# Side-chain replacements in a minibinder against a bacterial L,D-transpeptidase domain

Target, a bacterial L,D-TPase catalytic domain-containing protein: MRSQKNRKIQKHYLMWTYLFIGISILPMCKQNTSHLYHVALTSTVDSIVVYKSKREMHVFNNHHLLKIYRIALGSNPVGKKQFQGDMKTPEGKYSINSKNPQSAYYLNLGISYPNESDKAIAKKNGKSAGGDIKIHGLPNGSGALGKAHLLSDWTHGCIAVTNEEIKELYEFVPIGTSIHLYP

Starting binder, 66 residues: MSEKEKNLAIARVAAKYFLEEEGLENTKEGKELRKIVEKYAKEMSPMEFIFKNADILRKELKKLLQ

Computed backbone of the complex, before any changes:
Amino acid sequence: MRSQKNRKIQKHYLMWTYLFIGISILPMCKQNTSHLYHVALTSTVDSIVVYKSKREMHVFNNHHLLKIYRIALGSNPVGKKQFQGDMKTPEGKYSINSKNPQSAYYLNLGISYPNESDKAIAKKNGKSAGGDIKIHGLPNGSGALGKAHLLSDWTHGCIAVTNEEIKELYEFVPIGTSIHLYP
Amino acid sequence: MSEKEKNLAIARVAAKYFLEEEGLENTKEGKELRKIVEKYAKEMSPMEFIFKNADILRKELKKLLQ
């Protein structure tokens, strides 16, 4: 009788221990990234990852995630850009190759679209690959829209953020920074 | 949200900040401008409205102040 009671207590304790560990891990993992939507950059960015399906742009220094930006895409956002005028945002590996402080969209960072794969795809379609793919702010005069711009994908294929966000990126993202756009 | 509902939400934000900057948010002209820009938003794609909203607000306010 006493031996069976002790085994029941130990079995119940172990079951609660598994539930406690599982619960503690899940909430902490979710909460670890929520501040990254609102933090200010304080370090140079050396890598950028875009998740098109999430409408997120992640910026890194030395493999550390520094900030997450909510982004708007081209008005035809599913699938990689095939050619000029398809309103798609590129997918693949690129670099930041220019900065322009005199933009119709406040500020911009140039993306090295098209790469050789993009050129080959456009050629198969009998069309130009296009170019002028940027990360940029809002149309000049519309900066006060702020994050309301995120209600829709509204670009011709560029990545849009707020004017405050592109100003921050302009300061902290050097020319040559890698950018990888995923679906 | 429908495209129309999204554009109406954008239009309200655009008008709010524009009128605050002009000092007209609680005026007769301000209230009328909100109605006018929402009418434009109902008839446009999101792309078209994001590009045009600032010019619409400027143009229509000028008419109202004449």
């Amino acid at each position: 009788m006493r031996s069976q009671k002790n085994r029941k207590i130990q079995k119940h304790y172990l079951m609660w221990t598994y539930l406690f560990i599982g619960i503690s891990i899940l909430p902490m993992c979710k909460q670890n990234t929520s501040h990254l939507y609102h933090v200010a950059l304080t370090s140079t960015v050396d890598s950028i990852v875009v998740y098109k399906s999430k409408r997120e742009m992640h910026v890194f220094n030395n493999h550390h995630l520094l900030k997450i930006y909510r982004i708007a895409l081209g008005s035809n956002p599913v699938g990689k850009k095939q050619f000029q005028g398809d309103m798609k945002t590129p997918e693949g590996k690129y670099s930041i190759n220019s900065k322009n402080p005199q933009s119709a969209y406040y500020l911009n960072l140039g993306i090295s679209y098209p790469n050789e794969s993009d050129k080959a795809i456009a050629k198969k379609n009998g069309k130009s690959a296009g170019g002028d793919i940027k990360i940029h702010g809002l149309p000049n005069g519309s900066g006060a829209l702020g994050k309301a711009h995120l209600l829709s994908d509204w670009t011709h294929g560029c990545i849009a953020v707020t004017n405050e966000e592109i100003k921050e990126l302009y300061e902290f993202v050097p020319i040559g920074t890698s950018i990888h756009l995923y679906p | 949200m429908s495209e129309k509902e999204k554009n109406l939400a954008i239009a309200r934000v655009a008008a709010k900040y524009f009128l605050e900057e002009e000092g007209l948010e609680n005026t007769k002209e301000g209230k009328e401008l909100r109605k006018i820009v929402e009418k434009y938003a109902k008839e446009m794609s999101p792309m078209e409205f994001i590009f045009k909203n600032a010019d619409i607000l400027r143009k229509e306010l000028k008419k109202l102040l004449q």

Binder helix 1 faced a helical stretch of the target bearing Ala144, Leu145, Ala148 and Leu151. Binder helix 3 met target loops, including Tyr105, Pro139 to Ser142, and Trp154 to His156.

All structures and outcomes here were computed, and none was measured. Each variant was built on the incumbent, the best design up to that point. Replaced residues belong to the binder, and their contact partners to the target.

## F51Y and K59R

Phe51, in helix 3, lay against Tyr105, Pro139 and His156, while Lys59 had no lasting partner. Predicted binding surpassed that of the starting design, and the variant became the incumbent. Tyr51 kept those contacts, reached Trp154, and hydrogen-bonded to Tyr105 and His156. Arg59 remained unengaged, so the added hydroxyl was the likelier cause.

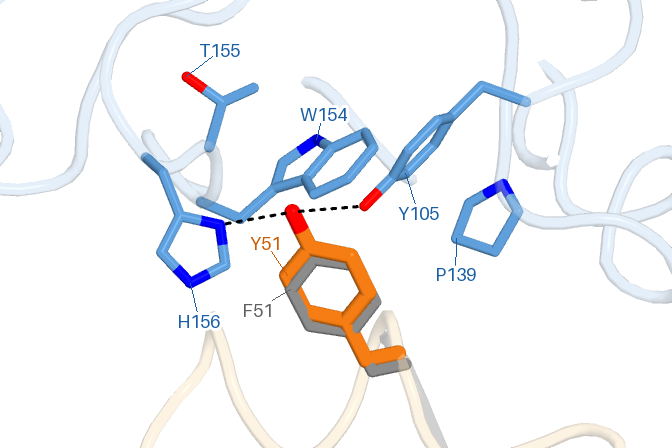
F51Y beside target Tyr105, Pro139, Trp154 and His156, with the old side chain gray, the new one orange and target residues blue. In every panel, a dashed line is a polar contact in that particular model; the text goes by what most predictions agree on, which may be fewer bonds.

## K6R, A14V, Y51R and R58V

In helix 1, Lys6 touched Leu151 and Ala14 grazed Leu145. Tyr51 held its aromatic and polar contacts, and Arg58 had none. Predicted affinity fell sharply relative to the incumbent. No reliable complex emerged, though losing the ring at 51 and enlarging residue 14 were plausible causes.

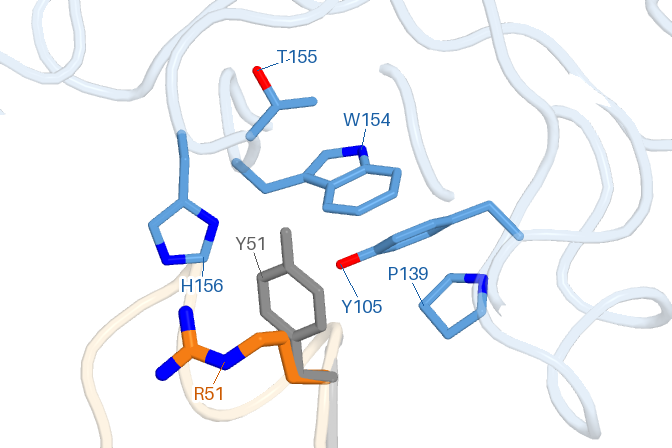
Y51R, superimposed on the incumbent's pose, near target Tyr105, Pro139 and His156.

## A14V and M47W

Ala14 sat at the edge of Leu145, and Met47, in helix 3, rested on Trp154, Thr155 and His156. The variant's predicted affinity decreased greatly. Its placement was uncertain; either branched valine or bulky tryptophan may have crowded the interface.

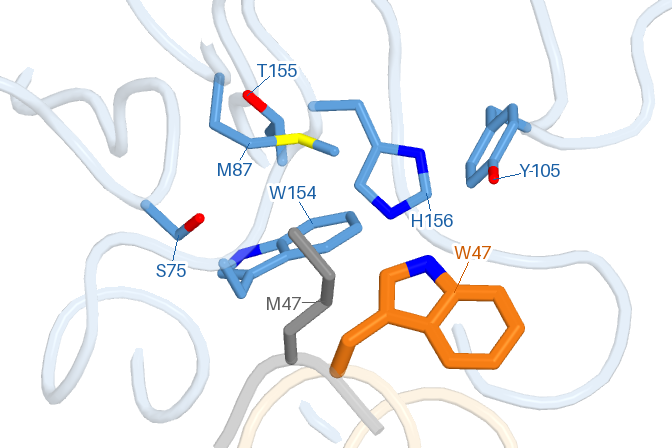
M47W near target Trp154, Thr155 and His156.

## A9I and Y17E

In helix 1, Ala9 only brushed Leu151, and Tyr17 lay on Ala144. Together the replacements favored predicted binding and were carried forward. Ile9 now leaned on Leu151, probably burying more nonpolar surface. Glu17 still met Ala144, suggesting that this contact needed no ring.

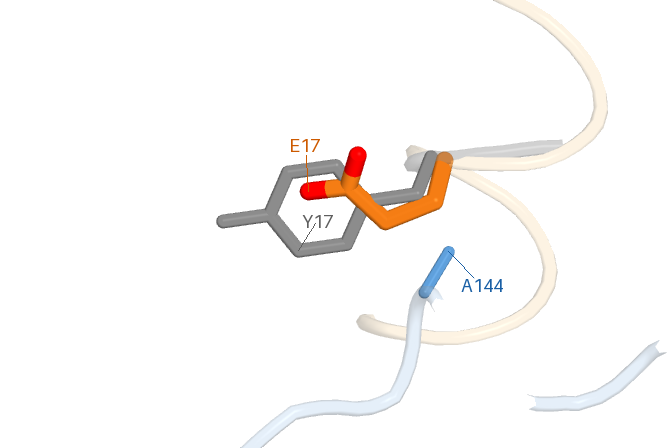
Y17E beside target Ala144.

## M47K and D55E

Met47 contacted Trp154 and His156, whereas Asp55 had no persistent partner. Predicted binding trailed far behind that of the incumbent. Lys47 retained both neighbors and hydrogen-bonded to His156, Glu55 stayed unengaged, and binder Pro46 lost target Ser152. These modest shifts did not explain so large a decline.

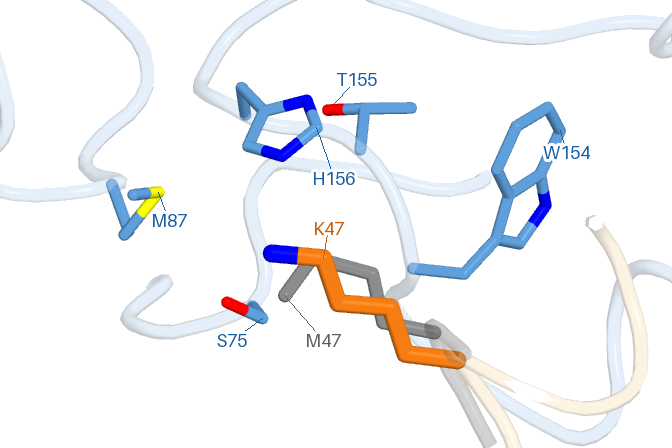
M47K near target Trp154 and His156.

## A14W, I50L, Y51W and A54K

Ala14 bordered Leu145. In helix 3, Ile50 nestled against Pro139, His149 and Trp154, Tyr51 bonded to Tyr105 and His156, and Ala54 touched Gly141. Against the incumbent, computed affinity dropped steeply. The complex could not be modelled dependably, perhaps because three residues grew at once and the tyrosine hydroxyl disappeared.

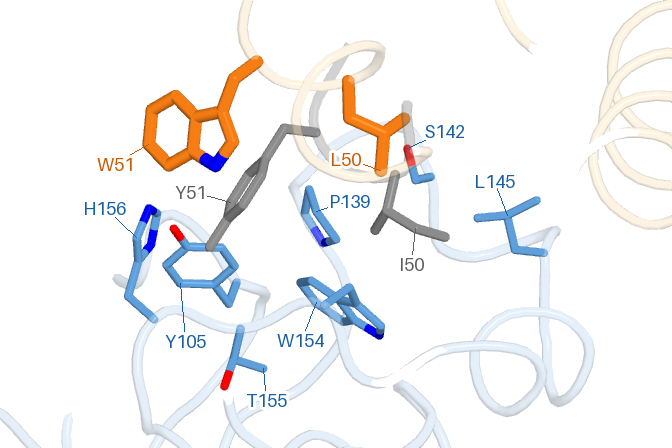
Y51W and I50L, superimposed on the incumbent's pose, near target Tyr105, Pro139, Trp154 and His156.

## E3Y, K6V, I9V and A54L

Glu3 had no regular partner, Lys6 and Ile9 both met Leu151, and Ala54 lay on Gly141. The variant's expected affinity decreased markedly. No trustworthy arrangement was found, but the shorter valines may have left Leu151 poorly covered.

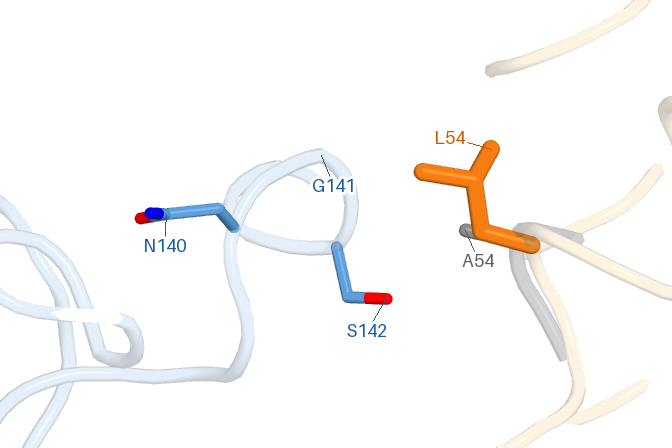
A54L near target Asn140, Gly141 and Ser142.

## N7V, E20K, T27S and E43K

Asn7 and Glu20 in helix 1, Thr27 in a loop, and Glu43 in helix 2 all lacked sustained target contacts. Their replacement strongly favored predicted binding, giving a new incumbent.

The new side chains did not engage the target either. Elsewhere, binder Met47 gained Ser75, Pro46 lost Ser152, and Tyr51 lost its hydrogen bond to Tyr105. The contacts did not account for the gain, which might reflect a steadier fold or the more positive charge.

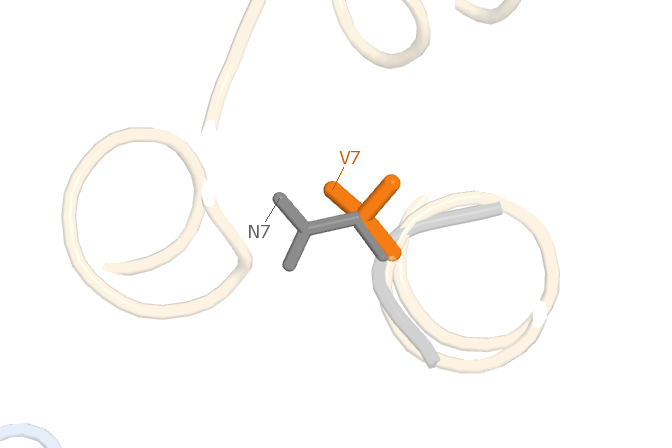
N7V, with no target residue close enough to draw.

## I10A, E17L, M47K and A54K

Ile10 touched Leu151, Glu17 met Ala144, Met47 spanned Ser75, Trp154 and His156, and Ala54 adjoined Gly141. Modelled binding fell far short of the incumbent's. The binder's position was unresolved. Trimming Ile10 may have removed useful nonpolar contact, although both lysines had also appeared in earlier unfavorable variants.

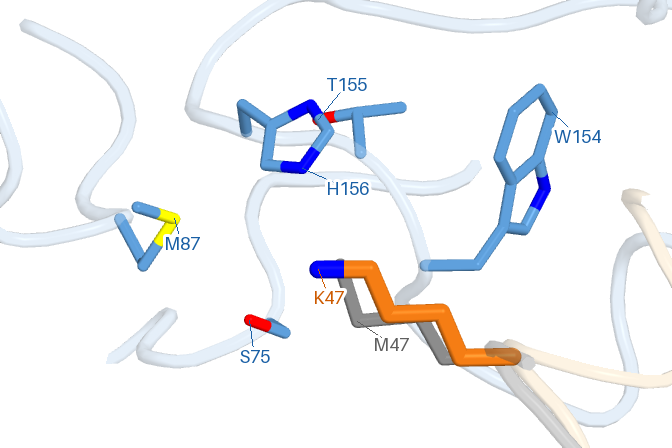
M47K near target Ser75, Trp154 and His156.

## I9T and I50R

Ile9 covered Leu151, and Ile50 sat among Pro139, Leu145 and Trp154. Predicted affinity decreased heavily from the incumbent's level. No credible complex resulted. Both replacements put polar groups against nonpolar partners, and burying arginine's charge was probably especially costly.

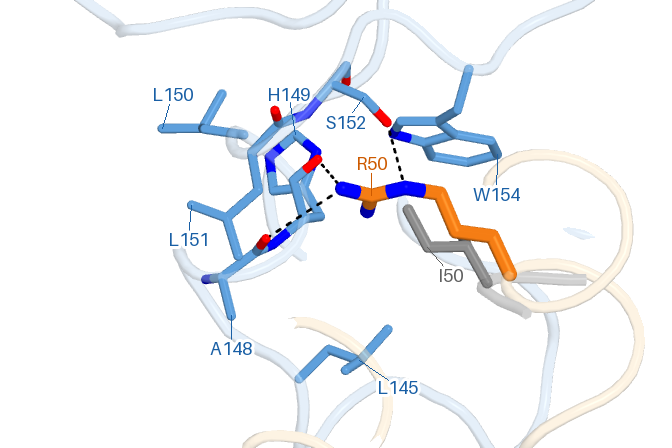
I50R near target Leu145, His149 and Trp154.

## A14Q, E17K, E21W and Y51A

Ala14 skimmed Leu145, Glu17 touched Ala144, and Glu21 grazed it. Tyr51 lay against Tyr105 and Trp154 and bonded to His156. The variant's computed affinity decreased sharply.

Gln14 and Lys17 hydrogen-bonded to the backbones of Leu145 and Ala144, respectively, while Trp21 found no partner. Binder Pro46 regained Ser152 and Met47 lost Ser75. Ala51 merely brushed Pro139, so the new bonds apparently could not offset the missing ring.

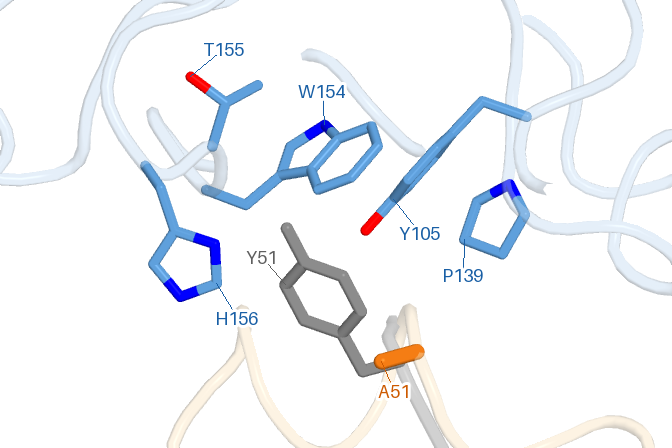
Y51A near target Tyr105, Pro139, Trp154 and His156.

## E21I and I50F

Glu21 lay at the fringe of Ala144, and Ile50 contacted Pro139, Leu145 and Trp154. The pair strongly disfavored predicted binding. Ile21 was unengaged, while Phe50 kept Leu145 and Trp154 but traded Pro139 for His149. Shape, as well as hydrophobicity, seemed to matter here.

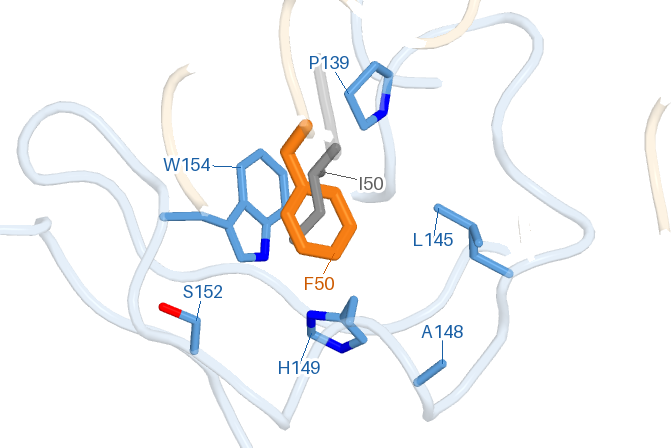
I50F among target Pro139, Leu145, His149 and Trp154.

## V13R, E17Q, M47R and A54I

Val13, in helix 1, met Leu145 and Ala148. Glu17 touched Ala144, Met47 bridged Ser75, Trp154 and His156, and Ala54 faced Gly141. Predicted binding resembled that of the incumbent, which was retained.

Arg13 hydrogen-bonded to the backbones of Ala144 and Leu145, and Arg47 to His156 and the Trp154 backbone. Gln17 and Ile54 kept their partners, and binder Ile50 added His149. The new bonds may only have repaid the cost of shedding water. Evidently, position 47 could accommodate a positive charge.

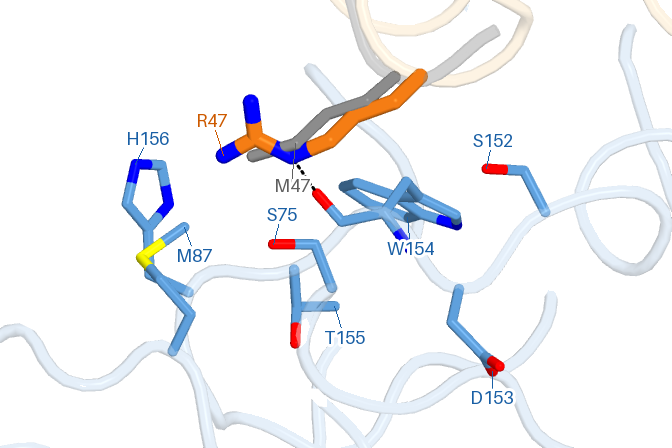
M47R near target Ser75, Trp154 and His156.

## K6R, A14G, M47Q and A54E

Lys6 touched Leu151, Ala14 grazed Leu145, Met47 met Ser75, Trp154 and His156, and Ala54 rested on Gly141. Expected affinity was roughly maintained, and the incumbent stood. Arg6, Gly14 and Glu54 preserved their contacts. Gln47 gave up Ser75 and His156 but bonded to the Trp154 backbone. That bond, with binder Pro46 reaching Ser152 and Asn53 reaching Leu145, may have compensated.

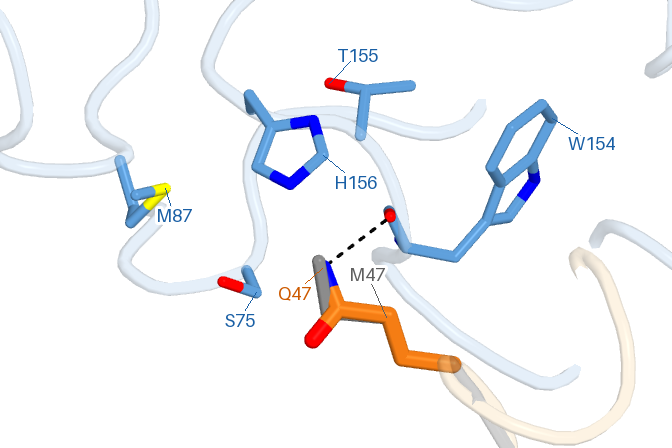
M47Q near target Ser75, Trp154 and His156.

## V13I and Y51V

Val13 contacted Leu145 and Ala148, while Tyr51 engaged Tyr105, Trp154 and His156. The variant's predicted affinity decreased. Ile13 kept only Ala148, and binder Ile50 added His149. Val51 just skimmed Pro139 and Trp154, probably being too short to stand in for tyrosine.

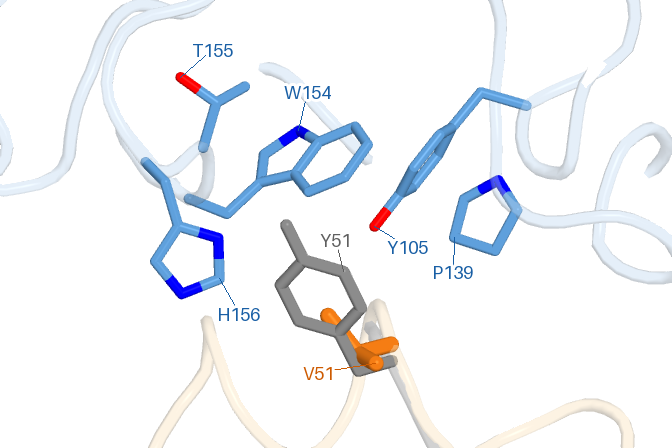
Y51V near target Tyr105, Pro139, Trp154 and His156.

## What the target wanted from a binder

The best design carried N7V, A9I, Y17E, E20K, T27S, E43K, F51Y and K59R. Its interface was modelled with confidence, and its predicted binding far exceeded that of the start.

Final binder: MSEKEKVLIIARVAAKEFLKEEGLENSKEGKELRKIVEKYAKKMSPMEFIYKNADILRRELKKLLQ

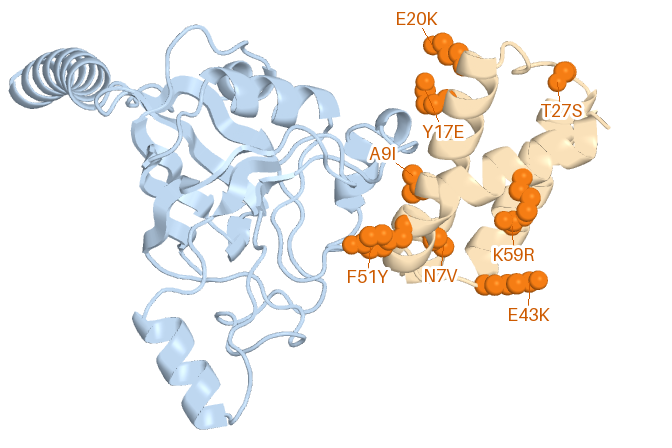
The final complex, with the target pale blue, the binder pale orange, and side chains differing from the start as orange spheres.

Because replacements always came in groups, individual preferences remained inferences. In binder helix 3, the predictions favored Tyr51, with its ring against target Tyr105 and Trp154 and a hydrogen bond to His156. They also favored aliphatic Ile50 among target Pro139, Leu145 and Trp154. Every variant that replaced either fared worse. Binder Asn53, never varied, hydrogen-bonded to target Ser142.

Position 47 suited flexible methionine and tolerated arginine or glutamine, whereas lysine and tryptophan appeared only in poorer variants. Position 54 accepted alanine, isoleucine or glutamate, while variants with lysine or leucine there did badly.

In helix 1, the predictions favored Lys6 or Arg6, Ile9 and Ile10 around target Leu151, Val13 against Leu145 and Ala148, and a small residue at 14. Away from the interface, they favored Val7, Lys20, Ser27 and Lys43 as a set. They argued against enlarging residue 14, shortening the side chains around Leu151, and giving up close-fitting contacts for extra hydrogen bonds.